How do you grip a surface that is greasy in one place and crowded with charge right beside it? That is the problem posed by this site on a bacterial PadR transcription regulator N-terminal domain-containing protein. Leucines, a glycine and a tyrosine offer a patch to pack against, while glutamates and an arginine- and lysine-rich loop lie nearby. Every structure and binding effect described here is a computed prediction, not a measurement.

The target sequence is: MKLLTRSEEFVLLAVWRLQEDAYSLSIRDMLSEITGYEWSLGSVYTPLERLEKKRLLRSSLSNSTPERGGRKKRIYELTRLGREELLNIRAVEQQMWAGVNDAALAGGLA

The starting design, a 71-residue minibinder, is: SGFIERFARRNPEFEEQYNALLRNYRRAKKDGEDEPEVIAKALKKLVRSHFDDPEDIERADKELDEILAEQ

Folding the sequences together gives this model.
């Protein structure tokens, strides 16, 4: 099993969650909002390209709208292999967390 | 090779982000994608953030303008 980087995992999740509206800016905005860290476009495009090379993502040009002068967005989506990898990531994470005592971990935190 | 490229060869994290942005800028222009200028702005921010010397910043910024104008 080859582990994805954390950034690759998060981008893969963001693309799934954004559905048909997954493009560079929407992915950046979702990741920044959820993680609380600032994501640059460079930090988004790097994992996007890696995931495309691994065939976990694919992209296509969307239909344009008249008010944008016929310009198109590059929309990303998970391939079948990408969906399988995301499920495998979840399964491994669940095994790691199974040994974590939540009450002990949270104890004394305020 | 240019000023930015020589810096990139010594700085793998910068190199990866820079080349990813540049490839996507070129693809966006070629394919008529929305607002390649957003990617160009991200390129300028990335380059500017990796130099401290004002002369190096100006040199890198000018070189980047030339690179983007060619594509």
């Amino acid at each position: 099993m080859k582990l994805l980087t954390r950034s690759e995992e998060f981008v893969l999740l963001a693309v799934w969650r954004l559905q048909e509206d997954a493009y560079s800016l929407s992915i950046r905005d979702m990741l920044s909002e959820i993680t609380g860290y600032e994501w640059s476009l460079g930090s988004v495009y790097t994992p996007l390209e890696r995931l495309e090379k691994k065939r976990l993502l694919r992209s296509s040009l969307s239909n344009s709208t008249p008010e944008r002068g016929g310009r198109k967005k590059r929309i990303y989506e998970l391939t079948r292999l990408g969906r399988e990898e995301l499920l495998n990531i979840r399964a491994v994470e669940q095994q790691m967390w199974a040994g974590v005592n939540d009450a002990a971990l949270a104890g004394g935190l305020a | 090779s240019g000023f930015i490229e020589r810096f990139a060869r010594r700085n793998p994290e910068f190199e990866e982000q820079y080349n990813a942005l540049l490839r996507n800028y070129r693809r966006a222009k070629k394919d008529g994608e929305d607002e390649p200028e957003v990617i160009a702005k991200a390129l300028k921010k990335l380059v500017r953030s990796h130099f401290d010397d004002p002369e190096d910043i100006e040199r890198a910024d000018k070189e980047l303008d030339e690179i983007l104008a060619e594509q």

The binder's second helix lies across the target's Gly42, Tyr45 and Glu49, and its third helix meets the target's Leu25 and Leu41. The acidic turn between them faces the target's Arg68 to Arg74. Mutations always refer to the binder, and each design is built on the current lead, the best one so far, beginning with this sequence.

Basically, L21K, N24S, D31A and E35S push predicted binding far downward. No reliable pose emerges, so only the old contacts can guide us. Binder Leu21 rests on the target's Leu41, Gly42 and Tyr45, probably a costly place to bury a lysine's charge. Serine shortens the side chain that hydrogen bonds to target Glu49, and the other mutations remove the acids paired with target Arg74 and Arg68.

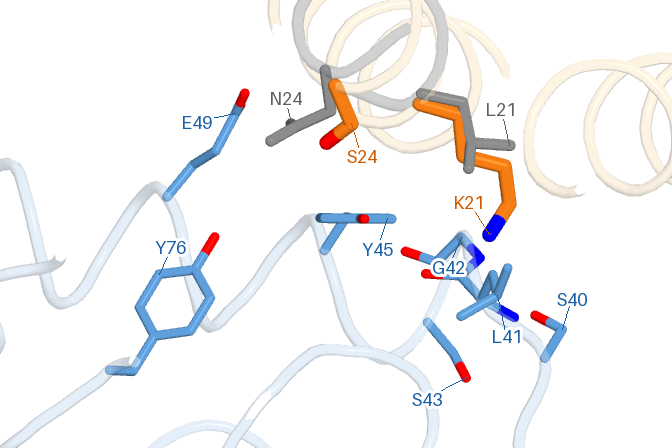
L21K and N24S, laid onto the earlier pose near the target's Leu41, Tyr45 and Glu49, with old side chains gray, new ones orange and target residues blue. Here and below, any dashes link polar atoms that lie close in one sampled model; the text follows the consensus of the predictions, so the two can differ.

The complex with a binder bearing N24H and D31E is predicted to be much looser than with the current lead. Locally, little changes: His24 keeps the contacts with target Tyr45 and Glu49, and Glu31 still pairs with target Arg74. However, binder Arg27 loses its salt bridge to target Glu52 and its hydrogen bond to target Tyr76. Either larger side chain may be unsettling this neighbor.

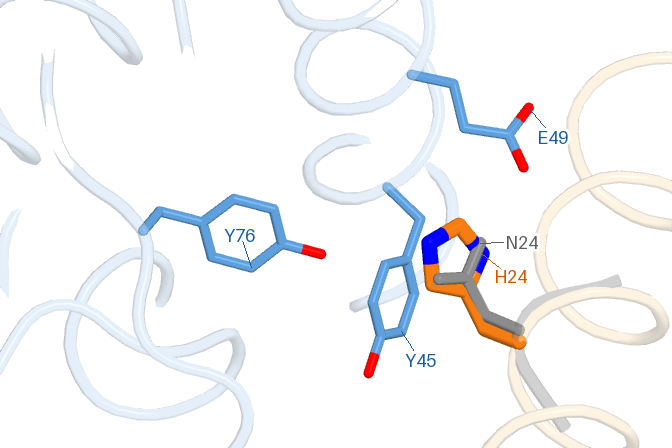
N24H beside the target's Tyr45, Glu49 and Tyr76.

The computed affinity of the E16Q, L21H, D31V, I39W variant comes out far behind the current lead. The model cannot place it with any certainty. Glutamine and valine lack the charges that paired with target Arg50 and Arg74, and histidine brings a polar ring to the greasy patch. Tryptophan may also be too large where binder Ile39 meets target Tyr45.

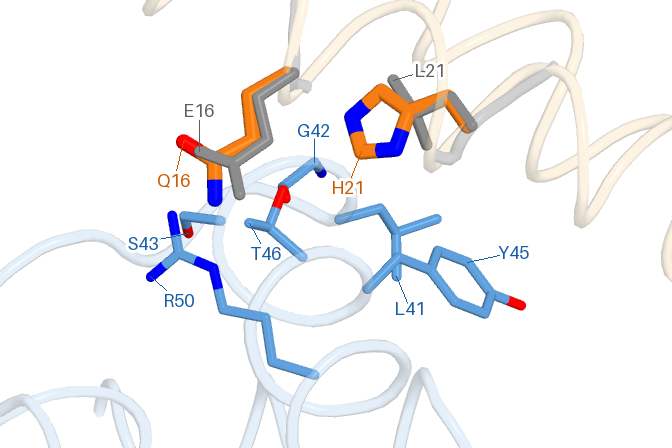
E16Q and L21H, laid onto the earlier pose near the target's Leu41, Tyr45, Thr46 and Arg50.

Given A20F and R27S, the model expects greatly diminished binding. It settles on no clear arrangement of the chains. Binder Ala20 already touches target Tyr45, so there may be no room for a phenyl ring. Serine, meanwhile, has neither the reach nor the charge that lets binder Arg27 engage the target's Glu52 and Tyr76.

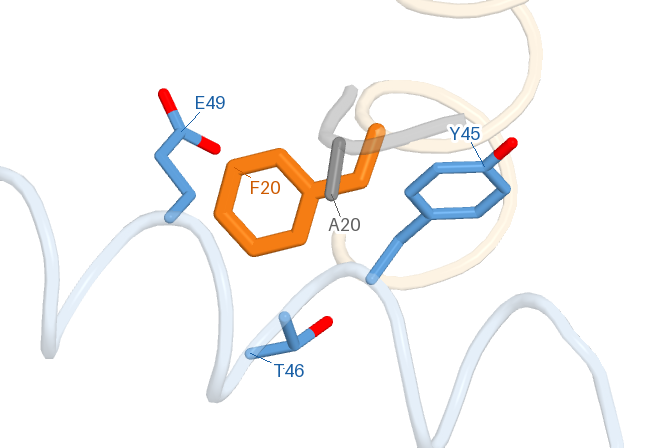
A20F near the target's Tyr45, Thr46 and Glu49.

N11H, N24H, A60V and A69E push modelled binding downward. Binder positions 11, 60 and 69 have no lasting contact with the target before or after. His24 again keeps its hydrogen bond to target Glu49, and binder Arg27 again loses target Glu52. The repeat suggests that the histidine ring disturbs the arginine one helical turn away, although N24H is never tested alone.

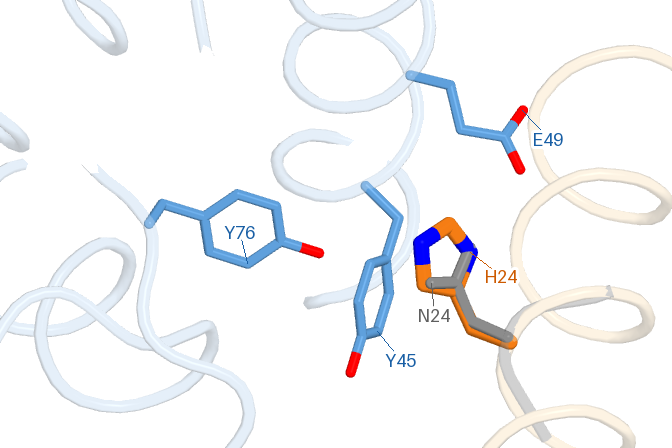
N24H with the target's Tyr45, Glu49 and Tyr76.

With D34E and V38D, the complex is predicted to be tighter than with the current lead. Binder Glu34 retains the salt bridge to target Arg68, the packing against Arg71 and the backbone hydrogen bond to Lys72, and the longer side chain now touches target Lys73 too. Asp38 sits against target Leu25 as valine did, while binder Asp31 gains contact with target Leu61. Extra reach and negative charge plausibly suit the basic loop, though the two effects cannot be separated. This design becomes the current lead.

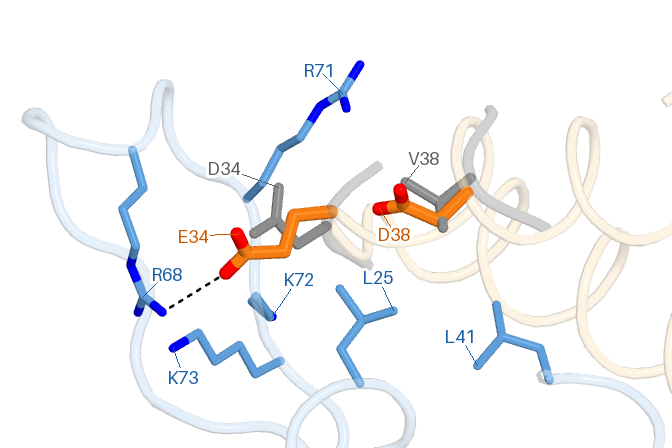
D34E and V38D among the target's Leu25, Leu41, Arg68, Arg71, Lys72 and Lys73.

For the Y25F, E70R variant, predicted affinity comes out about even with the current lead. Neither binder position holds on to the target in either form, which probably explains why losing a hydroxyl and reversing a charge matter so little. The mutations are not kept.

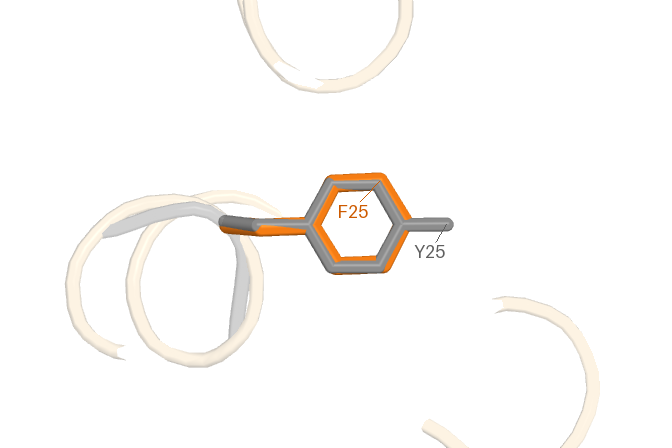
Y25F, with no target residue close enough to be drawn.

Given N24M, E34A, E37D and A42V, the model expects diminished binding. Met24 packs but gives up the hydrogen bond to target Glu49. Ala34 loses target Arg68 and Lys73, and the shorter Asp37 drops the salt bridge that Glu37 makes with target Arg71 in the current lead. Val42 adds contact with target Gly42 and Tyr45, but binder residues 16, 17 and 20 slip from their usual packing partners. The added hydrophobic contact apparently does not repay these losses.

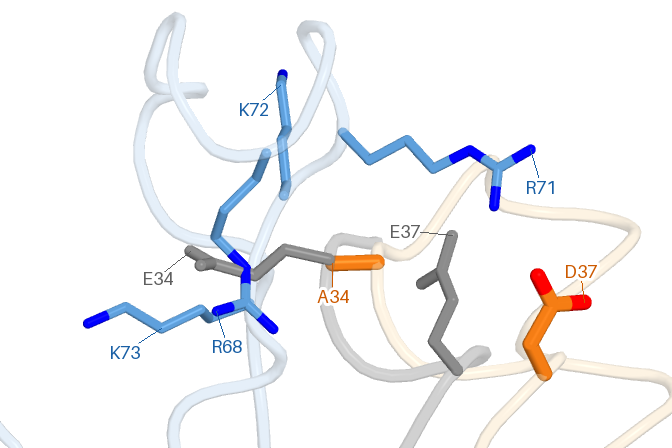
E34A and E37D facing the target's Arg68, Arg71, Lys72 and Lys73.

Basically, E16K, Q17K, L21F and D38V send predicted binding sharply down. There is no trustworthy pose to inspect. Lys16 puts a positive charge where an acid paired with target Arg50, and Lys17 adds another next door. Phenylalanine is hydrophobic like binder Leu21, but its rigid ring may fit poorly over target Gly42. Val38 merely restores the starting residue.

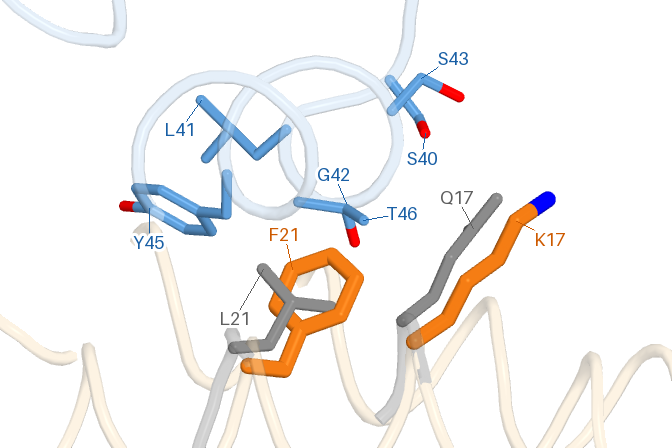
L21F and Q17K near the target's Leu41, Gly42, Tyr45 and Thr46.

The complex carrying E16D, A20E, R23E and E33K is expected to be far looser than with the current lead. Its geometry is left unresolved, but charge offers a likely reason. Binder Arg23 pairs with target Glu49 and binder Glu33 with target Arg74, so both reversals could turn attraction into repulsion. Glu20 also crowds an acid against target Tyr45, and Asp16 shortens the reach toward target Arg50.

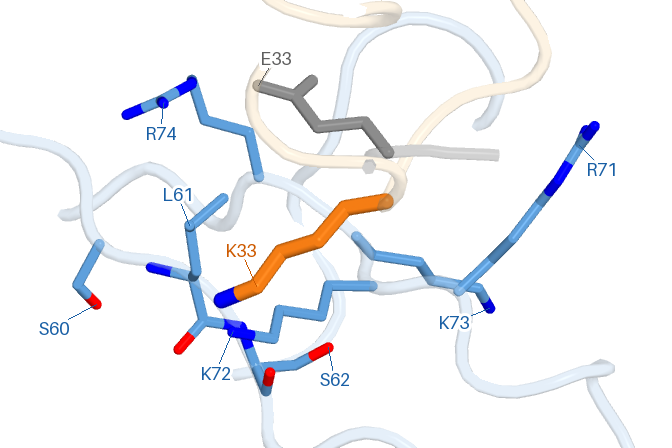
E33K, laid onto the earlier pose near the target's Leu61, Lys72 and Arg74.

The predicted affinity of the E37P, K45D, S49Q, D52P variant comes out ahead of the current lead. The contacts do not really explain why. Pro37 and Asp45 abandon salt bridges to target Arg71 and Glu38, and none of the new residues steadily touches the target. Binder Glu35 does trade a hydrogen bond with target Ser24 for one with the backbone of target Arg74. Prolines near the start of the third helix and in the following loop might stiffen the binder in a useful shape. All four mutations carry forward in the new lead.

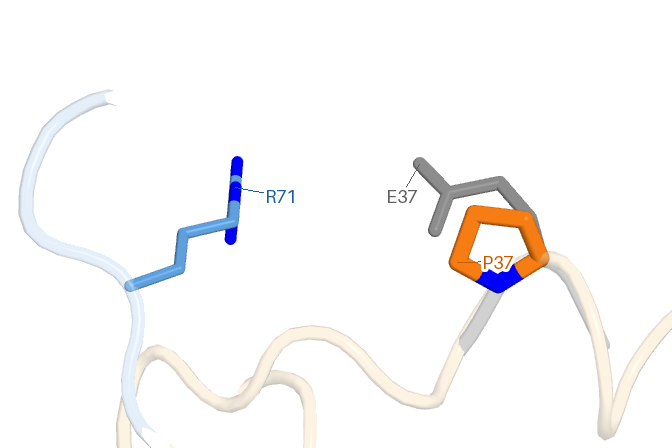
E37P near the target's Arg71.

Given E16D, Q17E, E34Y and E35P, the model expects much weaker binding. Asp16 keeps target Arg50 but no longer packs against Thr46. Tyr34 lies against the target's Tyr23, Arg68 and Arg71, yet cannot form a salt bridge, and Pro35 swaps the hydrogen bond to target Arg74 for contact with Leu25. Glu17 gains a hydrogen bond to target Ser40, seemingly too little to offset removing two acids from beside the basic loop.

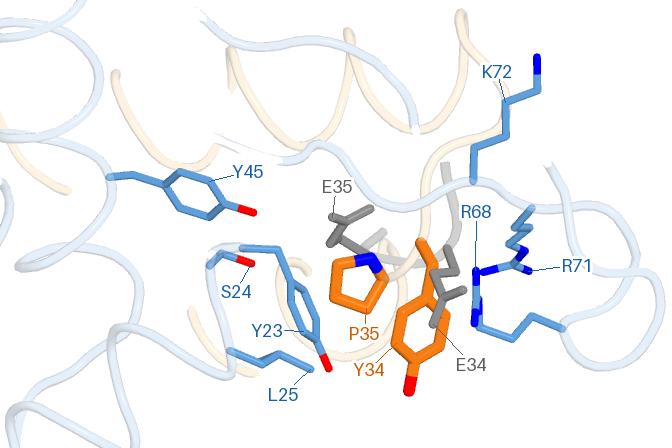
E34Y and E35P among the target's Tyr23, Leu25, Arg68 and Arg71.

Q17S and R27Y push computed binding far downward. Ser17 only grazes target Gly42, and binder Ala20 comes away from target Tyr45. Tyr27 keeps none of the arginine's contacts with the target's Glu52, Arg74 and Tyr76. Binder Arg27 sits close to the like charge of target Arg74, but its salt bridge and hydrogen bond seem worth that price.

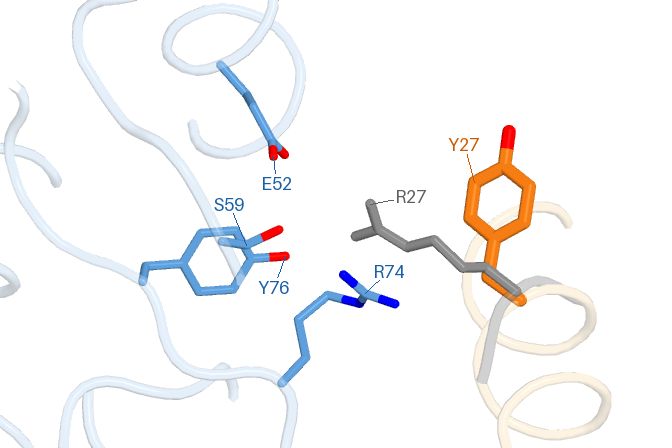
R27Y near the target's Glu52, Arg74 and Tyr76.

A binder bearing E33D and D38Y is predicted to form a looser complex than the current lead. Tyr38 simply takes over the contact with target Leu25. Asp33 keeps its charge but loses target Arg74 and Leu61, touching Lys72 instead. Binder Gly32 and Glu35 also lose their hydrogen bonds to the target backbone, although Glu35 finds target Ser24 and Tyr45. A slightly shorter acid may be enough to shift the whole turn.

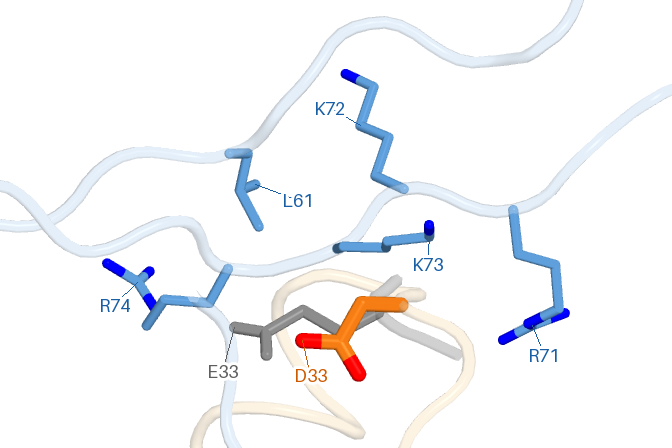
E33D beside the target's Leu61, Lys72 and Arg74.

Set against the current lead, the E16S, L21I, D31E, E35A variant comes out far behind in modelled affinity. Ser16 loses the salt bridge to target Arg50. Ile21 touches target Gly42 but misses Leu41 and Tyr45, suggesting that branching matters even between isomers. Glu31 keeps target Arg74 but loses Leu61, Ala35 no longer engages the target, and binder Gly32 lets go of target Lys72.

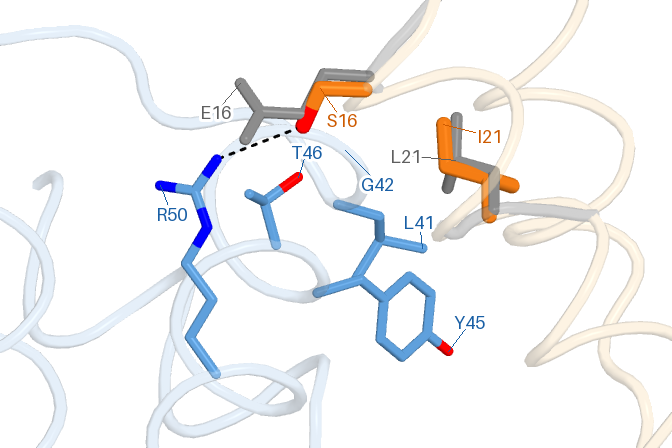
L21I and E16S near the target's Leu41, Gly42, Tyr45 and Arg50.

Given E33D and D38V, the model expects reduced binding. Val38 rests on target Leu25, and Asp33 touches target Leu61 and Lys72 but again misses Arg74. The same hydrogen bonds from binder Gly32 and Glu35 to the target backbone disappear. This repeat points toward E33D, though both designs also remove binder Asp38.

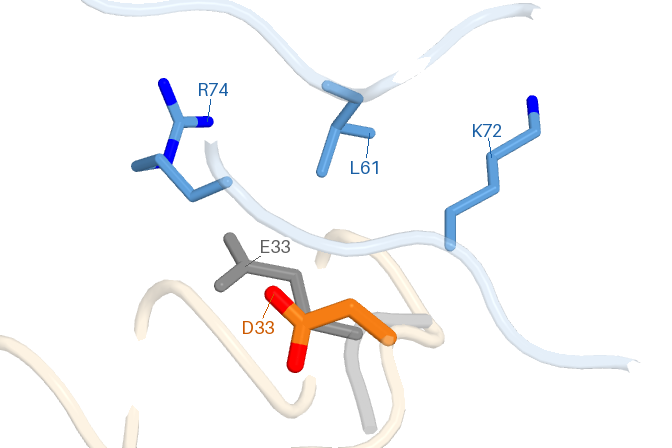
E33D with the target's Leu61, Lys72 and Arg74.

Basically, E16P, N24Q, E34R and D38N lower predicted binding. Gln24 preserves the contacts with target Tyr45 and Glu49, but Pro16 forfeits the salt bridge to target Arg50, and Asn38 only brushes target Leu25. Arg34 replaces an attraction with like charges near target Arg68 and Lys73. That may help explain why binder Gly32 and Glu35 lose their hold on the target backbone.

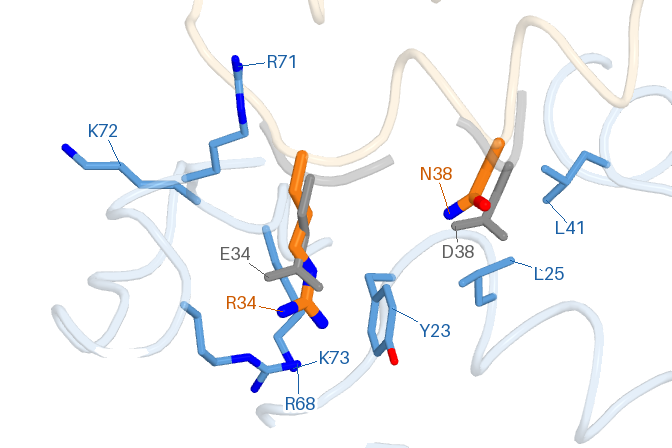
E34R and D38N near the target's Leu25, Arg68, Arg71 and Lys73.

The best design overall combines D34E and V38D with E37P, K45D, S49Q and D52P. Its interface is modelled with confidence, and it is predicted to bind far better than the starting design.

Its sequence is: SGFIERFARRNPEFEEQYNALLRNYRRAKKDGEEEPPDIAKALKDLVRQHFPDPEDIERADKELDEILAEQ

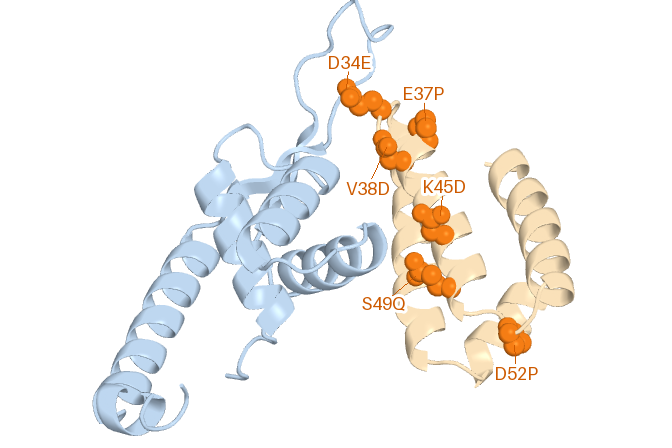
The final complex, with the target pale blue, the binder pale orange and side chains that differ from the start shown as orange spheres.

So what does this target want? Mutations came in groups, so the evidence for any single position is indirect. Over the target's Leu41, Gly42 and Tyr45, the predictions favor a close fit: leucine at binder position 21, small alanines at 20 and 42, and isoleucine at 39. Around that patch they favor matched polar partners, with binder Glu16 for target Arg50, binder Arg23 and Asn24 for target Glu49, and binder Arg27 for target Glu52 and Tyr76.

Facing the target's basic loop and Arg74, the predictions favor an acidic turn with side chains of suitable length: Asp31, Glu33, Glu34 and Glu35, plus Gly32 pairing backbone to backbone and Asp38 nearby. The binder's salt bridges from positions 37 and 45 appear dispensable. Designs are predicted to fare worse when they put positive charge in the turn, shorten Glu16 or Glu33, add bulk at 20 or 24, or replace Leu21 or Arg27.